# Side-chain changes in an antibody Fv against arsenate reductase

The target was arsenate reductase from Flavobacteriaceae, possibly a single domain of it.

Target sequence: MIVIYHNPDSKNSNSCLEILETSKHDTQKIKYQDKPLDAIKLQKIINILKISPLEIIRTNEPLWKEKFEHLIKSGVEFTDQEYIEIMIEHQELIERPIVINGQKAVIGKQSKKIFEISS

Starting Fv, numbered sequentially along each chain: VH: EVQLQESGPSLVKPSQTLSLTCSVTGDTSLGAFISWIRKFPGNKLEYMGYIDLDGNTYYHPSLKSRISITRDTSKNQHYLQLSSVTTEDTATYYCANLMLDYWGEGTLVTVSA VL: DIVLTQSPATLSVTPGDSVSLSCRASQSIKLRLHWYQQKSHESPRLLIKYVSILHSGIPSRFSGSGSGTDFTLSINSVETEDFGMYFCQQSIQLPYTFGGGTKLEIK

Here is the predicted structure of the unmutated complex.
Amino acid sequence: MIVIYHNPDSKNSNSCLEILETSKHDTQKIKYQDKPLDAIKLQKIINILKISPLEIIRTNEPLWKEKFEHLIKSGVEFTDQEYIEIMIEHQELIERPIVINGQKAVIGKQSKKIFEISS
Amino acid sequence: EVQLQESGPSLVKPSQTLSLTCSVTGDTSLGAFISWIRKFPGNKLEYMGYIDLDGNTYYHPSLKSRISITRDTSKNQHYLQLSSVTTEDTATYYCANLMLDYWGEGTLVTVSA
Amino acid sequence: DIVLTQSPATLSVTPGDSVSLSCRASQSIKLRLHWYQQKSHESPRLLIKYVSILHSGIPSRFSGSGSGTDFTLSINSVETEDFGMYFCQQSIQLPYTFGGGTKLEIK
């Protein structure tokens, strides 16, 4: 079963949903406003993607620029666990769509590569 | 809105093991990481340690031989054990999240014969 | 361990006064300095993260400044609910450490 963590306000997320709806795979849709990601699931996603937590953060969000951007530019180094706590508290910072099939995942505009995870 | 609540005995005899539970309710996703902090008489705060999402622990070096931090994710509970206590371990014990944004109410533990 | 030294130990004021509380670190902690309030019989309450970022729900009369080793918490026009203990805390390295506190009390 394919799971998509979805942002209905995102064109990339909606495009990914359309591709999945034309496929014959069973798909579970999770809208972040209805069911926010928890820390355990976010950690699993990051582990599958093999990326740093910072790479999943939407750094163009006003909240990021207001509260965190200058800290990083001033040399504050958040740990991976701290990034996860920040994103769990501020769900809008988490990049979506996130598409998972078992041990494979794609995120953001790379989500159009879902054919690489559907088999 | 996460709620953290410490529980355990309020009185422990010297040389015994202090055992405390931190129960996480409400938004339990915010309680996946738990730190333990204690406040001594005289307002001195000491960071004791944490457990991360992978089950790895950090312990304050002065406590490393006596402290154990564990959890049961199915119960949303975290546990502190401190062995071989003395009167110097008398303190109010708190649990909090990793970044110390949200704290429990605290529980006073007195170590006395 | 990084030692945080808070001064003054006690600050006696009348409601409406503006005050500044000092925290000095024994070595640079960059911007990883946080401020907490603790009233009698209560747990610590986060006021400010990373020197100057006001935590959600904290009144704007609280502000913070500094960097490196010298940090200040300011309260503009103290209100009666502000009396209590104030602690600074560093998160640059483990073990995290706290200052000895400043007691803000009514004159």

All structures and binding effects described here were computed rather than measured.

## 1. Light-chain Y50K

The predicted effect of Y50K on binding was detrimental. In CDR-L2, Tyr50 had rested against target Leu71 and Phe78. Lysine kept Phe78, reached Val76 and formed a salt bridge with Glu82, but left Leu71. This hydrophobic patch probably suited a broad ring better than a slender, charged side chain.

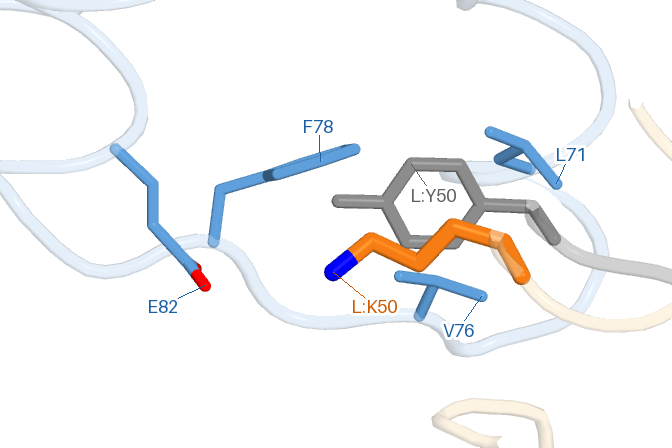
Light-chain Y50K beside target Leu71, Val76, Phe78 and Glu82, with the old side chain gray, the new one orange and target residues blue. These views use one predicted model apiece and draw its polar contacts as dashes; the description keeps to bonds found in a majority of the models.

## 2. Heavy-chain T28V

T28V was predicted to make the antibody bind more tightly. Neither threonine nor valine at this CDR-H1 position touched the target consistently, so the contacts did not explain the gain. This variant became the parent sequence.

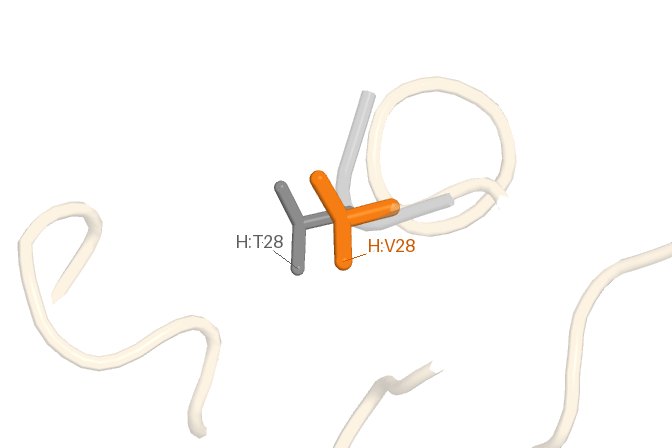
Heavy-chain T28V, with no target residue near enough to be drawn.

## 3. Heavy-chain Y102E

With Y102E installed, the antibody was expected to be an inferior binder. Tyr102 in CDR-H3 had only grazed target Glu85, and glutamate found no lasting partner. Heavy-chain Asp101 already lay near target Glu85 and Glu89, so another acid may have added repulsion.

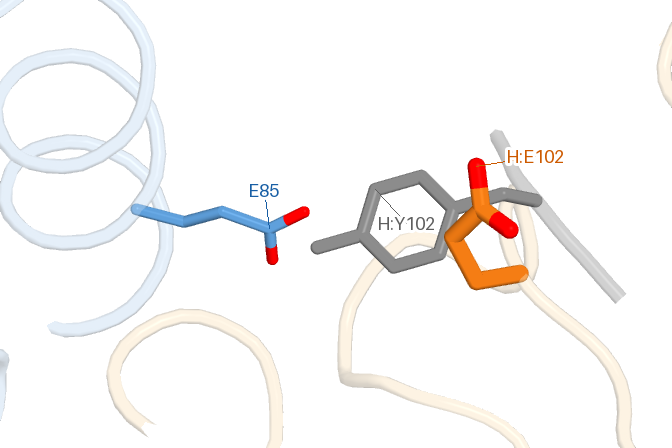
Heavy-chain Y102E near target Glu85.

## 4. Heavy-chain Y102D

The modelled effect of Y102D on binding was unfavorable. Aspartate also gave up the tyrosine's faint contact with target Glu85, and the backbone hydrogen bond from heavy-chain Leu98 to that residue disappeared. Acids of either length fared poorly, suggesting that negative charge or loss of the ring was responsible.

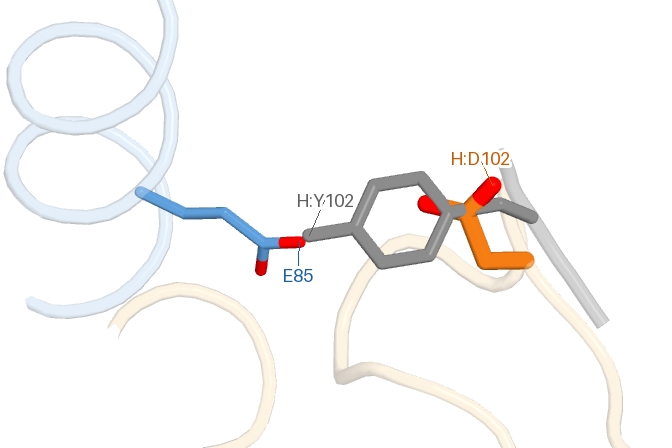
Heavy-chain Y102D near target Glu85.

## 5. Heavy-chain N97Y

N97Y was predicted to weaken binding. Asn97 in CDR-H3 had lain against target Glu85 and hydrogen-bonded to it, whereas tyrosine hardly reached it. Neighboring Leu98 also lost its hold on target Glu82 and Glu85. The bulky ring probably disturbed a loop arrangement that the compact amide supported.

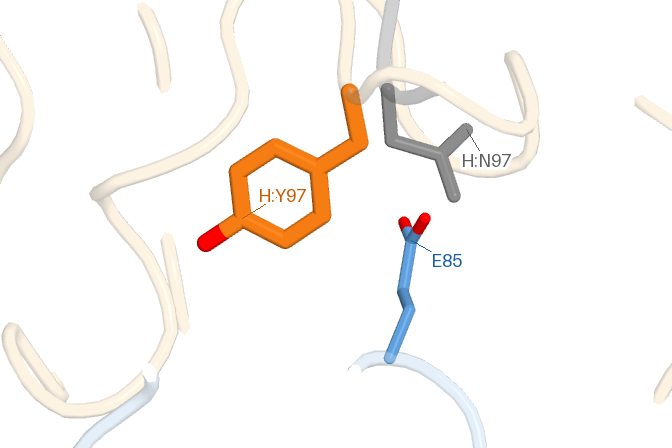
Heavy-chain N97Y beside target Glu85.

## 6. Heavy-chain L98I

With L98I in place, the antibody was modelled as a poorer binder. Leu98 in CDR-H3 had packed against target Gln81 and Glu82 while its backbone hydrogen-bonded to Glu85. Isoleucine retained only Gln81. It branches closer to the backbone than leucine does, which may have shifted the loop.

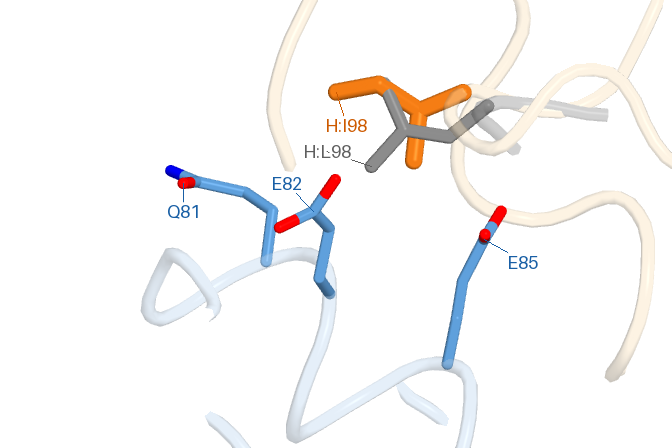
Heavy-chain L98I with target Gln81, Glu82 and Glu85.

## 7. Heavy-chain F33I

The predicted effect of F33I on binding was favorable. Phe33 in CDR-H1 had touched target Gln81, Ile84 and Glu85, while isoleucine touched only Gln81. However, heavy-chain Leu53 gained packing against target Ile40 and Gln81, plus a backbone hydrogen bond to Gln81.

The smaller side chain may have let CDR-H2 settle closer, although the same Gln81 contacts had not rescued Y102E. The parent sequence now carried T28V/F33I.

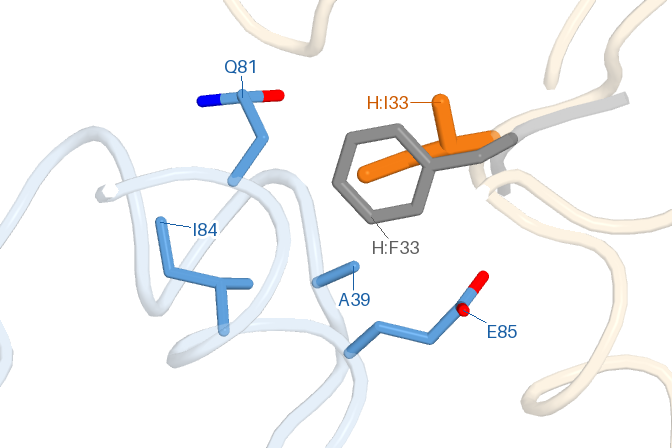
Heavy-chain F33I with target Ala39, Gln81, Ile84 and Glu85.

## 8. Heavy-chain L53D

L53D was predicted to make binding far weaker. Leu53 in CDR-H2 had nestled among target Ala39, Ile40, Gln43, Gln81 and Ile84. With aspartate, no reliable bound arrangement emerged, so its contacts could not be read. Burying a carboxylate in this largely nonpolar site would probably be costly.

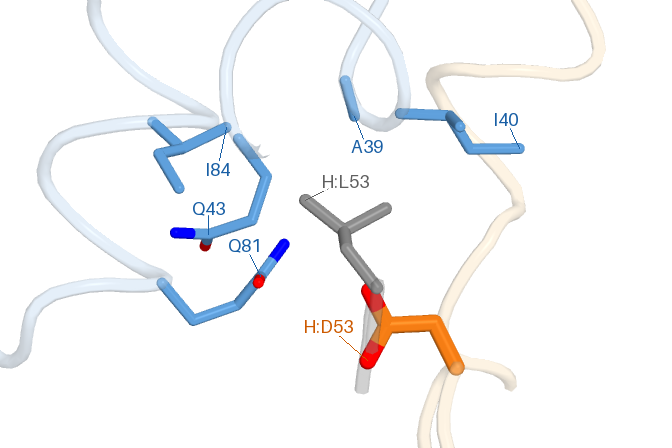
Heavy-chain L53D with target Ala39, Ile40, Gln43, Gln81 and Ile84.

## 9. Light-chain R32K

With R32K installed, the antibody was expected to be a roughly equivalent binder. Arg32 in CDR-L1 had formed a salt bridge with target Glu82 and a hydrogen bond to the backbone of Glu77. Lysine preserved both and added packing against Val76, suggesting that either long, positive side chain could serve. The parent sequence kept arginine.

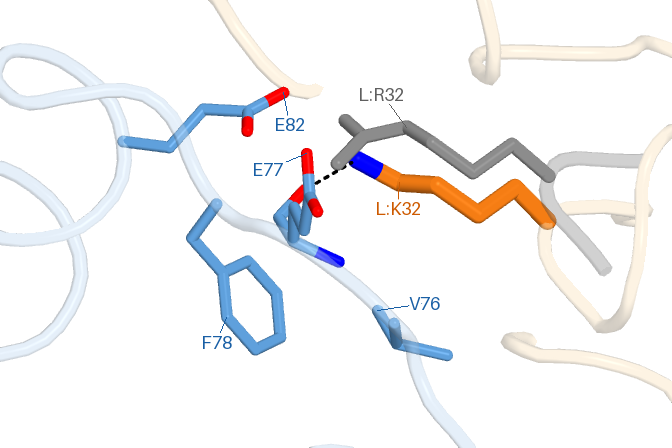
Light-chain R32K with target Val76, Glu77, Phe78 and Glu82.

## 10. Heavy-chain M99Q

The computed effect of M99Q on binding was about neutral. Met99 in CDR-H3 had packed against target Glu82 and Glu85, with a backbone hydrogen bond to Glu85. Glutamine, similar in length, kept that bond and the Glu82 contact, and traded packing on Glu85 for a further hydrogen bond. The exchange appeared even, and methionine was retained.

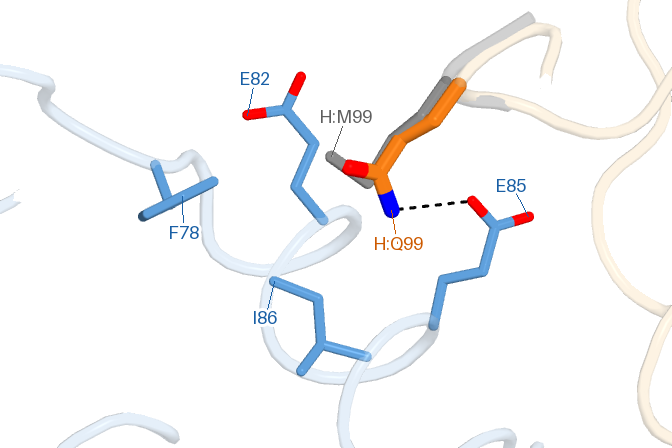
Heavy-chain M99Q with target Phe78, Glu82, Glu85 and Ile86.

## 11. Heavy-chain L98I with Ile33 present

On the T28V/F33I parent sequence, L98I was predicted to weaken binding greatly. Isoleucine packed only against target Glu85, losing leucine's contacts with Gln81 and Glu82 and its backbone hydrogen bond. Heavy-chain Asn97 lost its bond to Glu85, and Leu53 slipped away from Gln81. Hydrophobicity alone was apparently not enough here without leucine's shape.

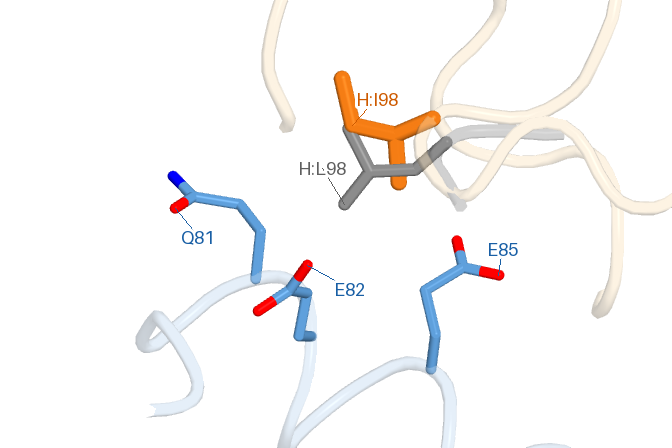
Heavy-chain L98I with target Gln81, Glu82 and Glu85.

## 12. Heavy-chain M99N

With M99N in place, the antibody was modelled as a much poorer binder. Asparagine hydrogen-bonded to target Glu85, as glutamine had, but lost methionine's contact with Glu82. Heavy-chain Leu98 lost Glu82 as well. Since the longer amide had been tolerated, reach probably mattered more than polarity at this position.

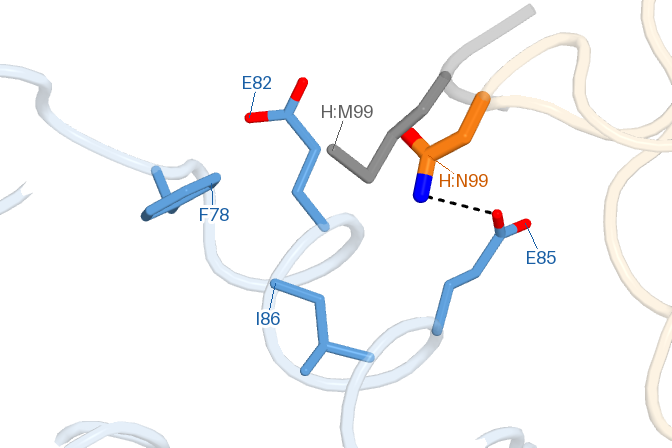
Heavy-chain M99N with target Phe78, Glu82, Glu85 and Ile86.

## 13. Heavy-chain A32P

The predicted effect of A32P on binding was detrimental. Ala32 in CDR-H1 had skimmed target Ala39, and proline skimmed Glu85 instead. Elsewhere, heavy-chain Leu53 lost target Gln81 and Leu98 lost Glu82. Proline restricts the backbone, so it may have displaced the neighboring loops.

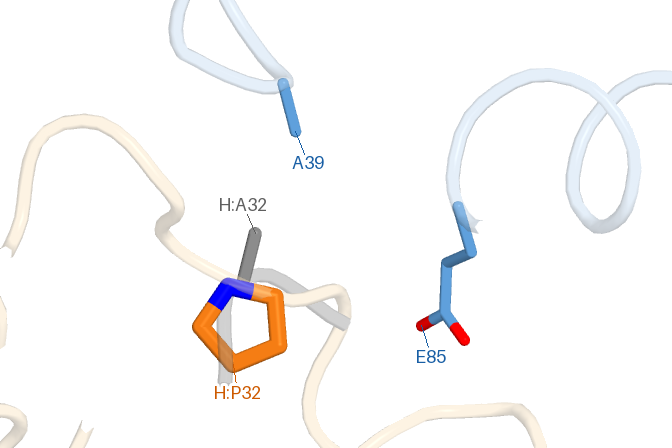
Heavy-chain A32P near target Ala39 and Glu85.

## 14. Heavy-chain L98A

L98A was expected to leave binding far weaker. Alanine preserved the backbone hydrogen bond to target Glu85 but none of leucine's packing against Gln81 and Glu82. Heavy-chain Asp52 and Leu53 also lost contacts with the target. Together with L98I, this suggested that leucine's bulk and shape helped seat the surrounding interface.

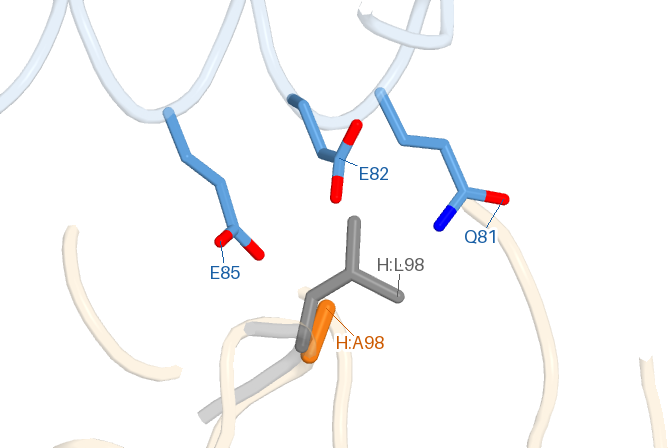
Heavy-chain L98A with target Gln81, Glu82 and Glu85.

## 15. Light-chain L31T

With L31T installed, the antibody was predicted to bind about as well as the parent sequence. Leu31 in CDR-L1 had leaned on target Ser74 and Val76, which the shorter threonine merely brushed. That packing probably contributed little, and the change was not carried forward.

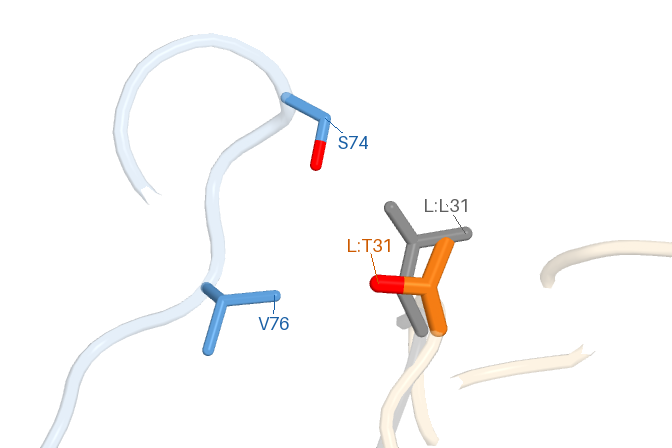
Light-chain L31T beside target Ser74 and Val76.

## The best design and what the predictions favor

The best design carried heavy-chain T28V/F33I and an unchanged light chain. It was predicted to bind better than the starting Fv, with moderate confidence in the modelled interface.

Final sequences: VH: EVQLQESGPSLVKPSQTLSLTCSVTGDVSLGAIISWIRKFPGNKLEYMGYIDLDGNTYYHPSLKSRISITRDTSKNQHYLQLSSVTTEDTATYYCANLMLDYWGEGTLVTVSA VL: DIVLTQSPATLSVTPGDSVSLSCRASQSIKLRLHWYQQKSHESPRLLIKYVSILHSGIPSRFSGSGSGTDFTLSINSVETEDFGMYFCQQSIQLPYTFGGGTKLEIK

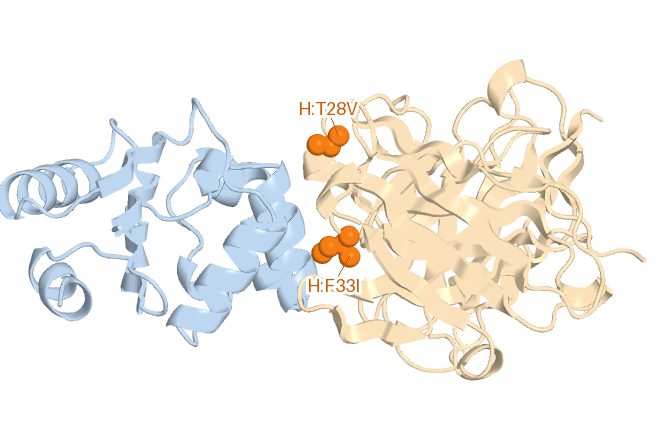
The final complex, with the target pale blue, the antibody pale orange and the side chains that differ from the start shown as orange spheres.

The predictions favored a close fit to the target helix bearing Gln81, Glu82 and Glu85. On the heavy chain, that meant a compact amide at 97, leucine at 98 and a long side chain, methionine or glutamine, at 99. Hydrophobic Leu53 covered the site around target Ala39, Ile40 and Ile84. Isoleucine was preferred to phenylalanine at 33, and valine to threonine at 28, the latter without an evident reason.

On the light chain, the predictions favored tyrosine at 50 against target Leu71 and Phe78. Arginine or lysine at 32 paired with target Glu82, and position 31 tolerated a smaller residue.

They argued against acids at heavy-chain 53 and 102, proline at 32, tyrosine at 97, isoleucine or alanine at 98, and asparagine at 99. They also disfavored lysine at light-chain 50, where a new salt bridge appeared not to compensate for the lost ring.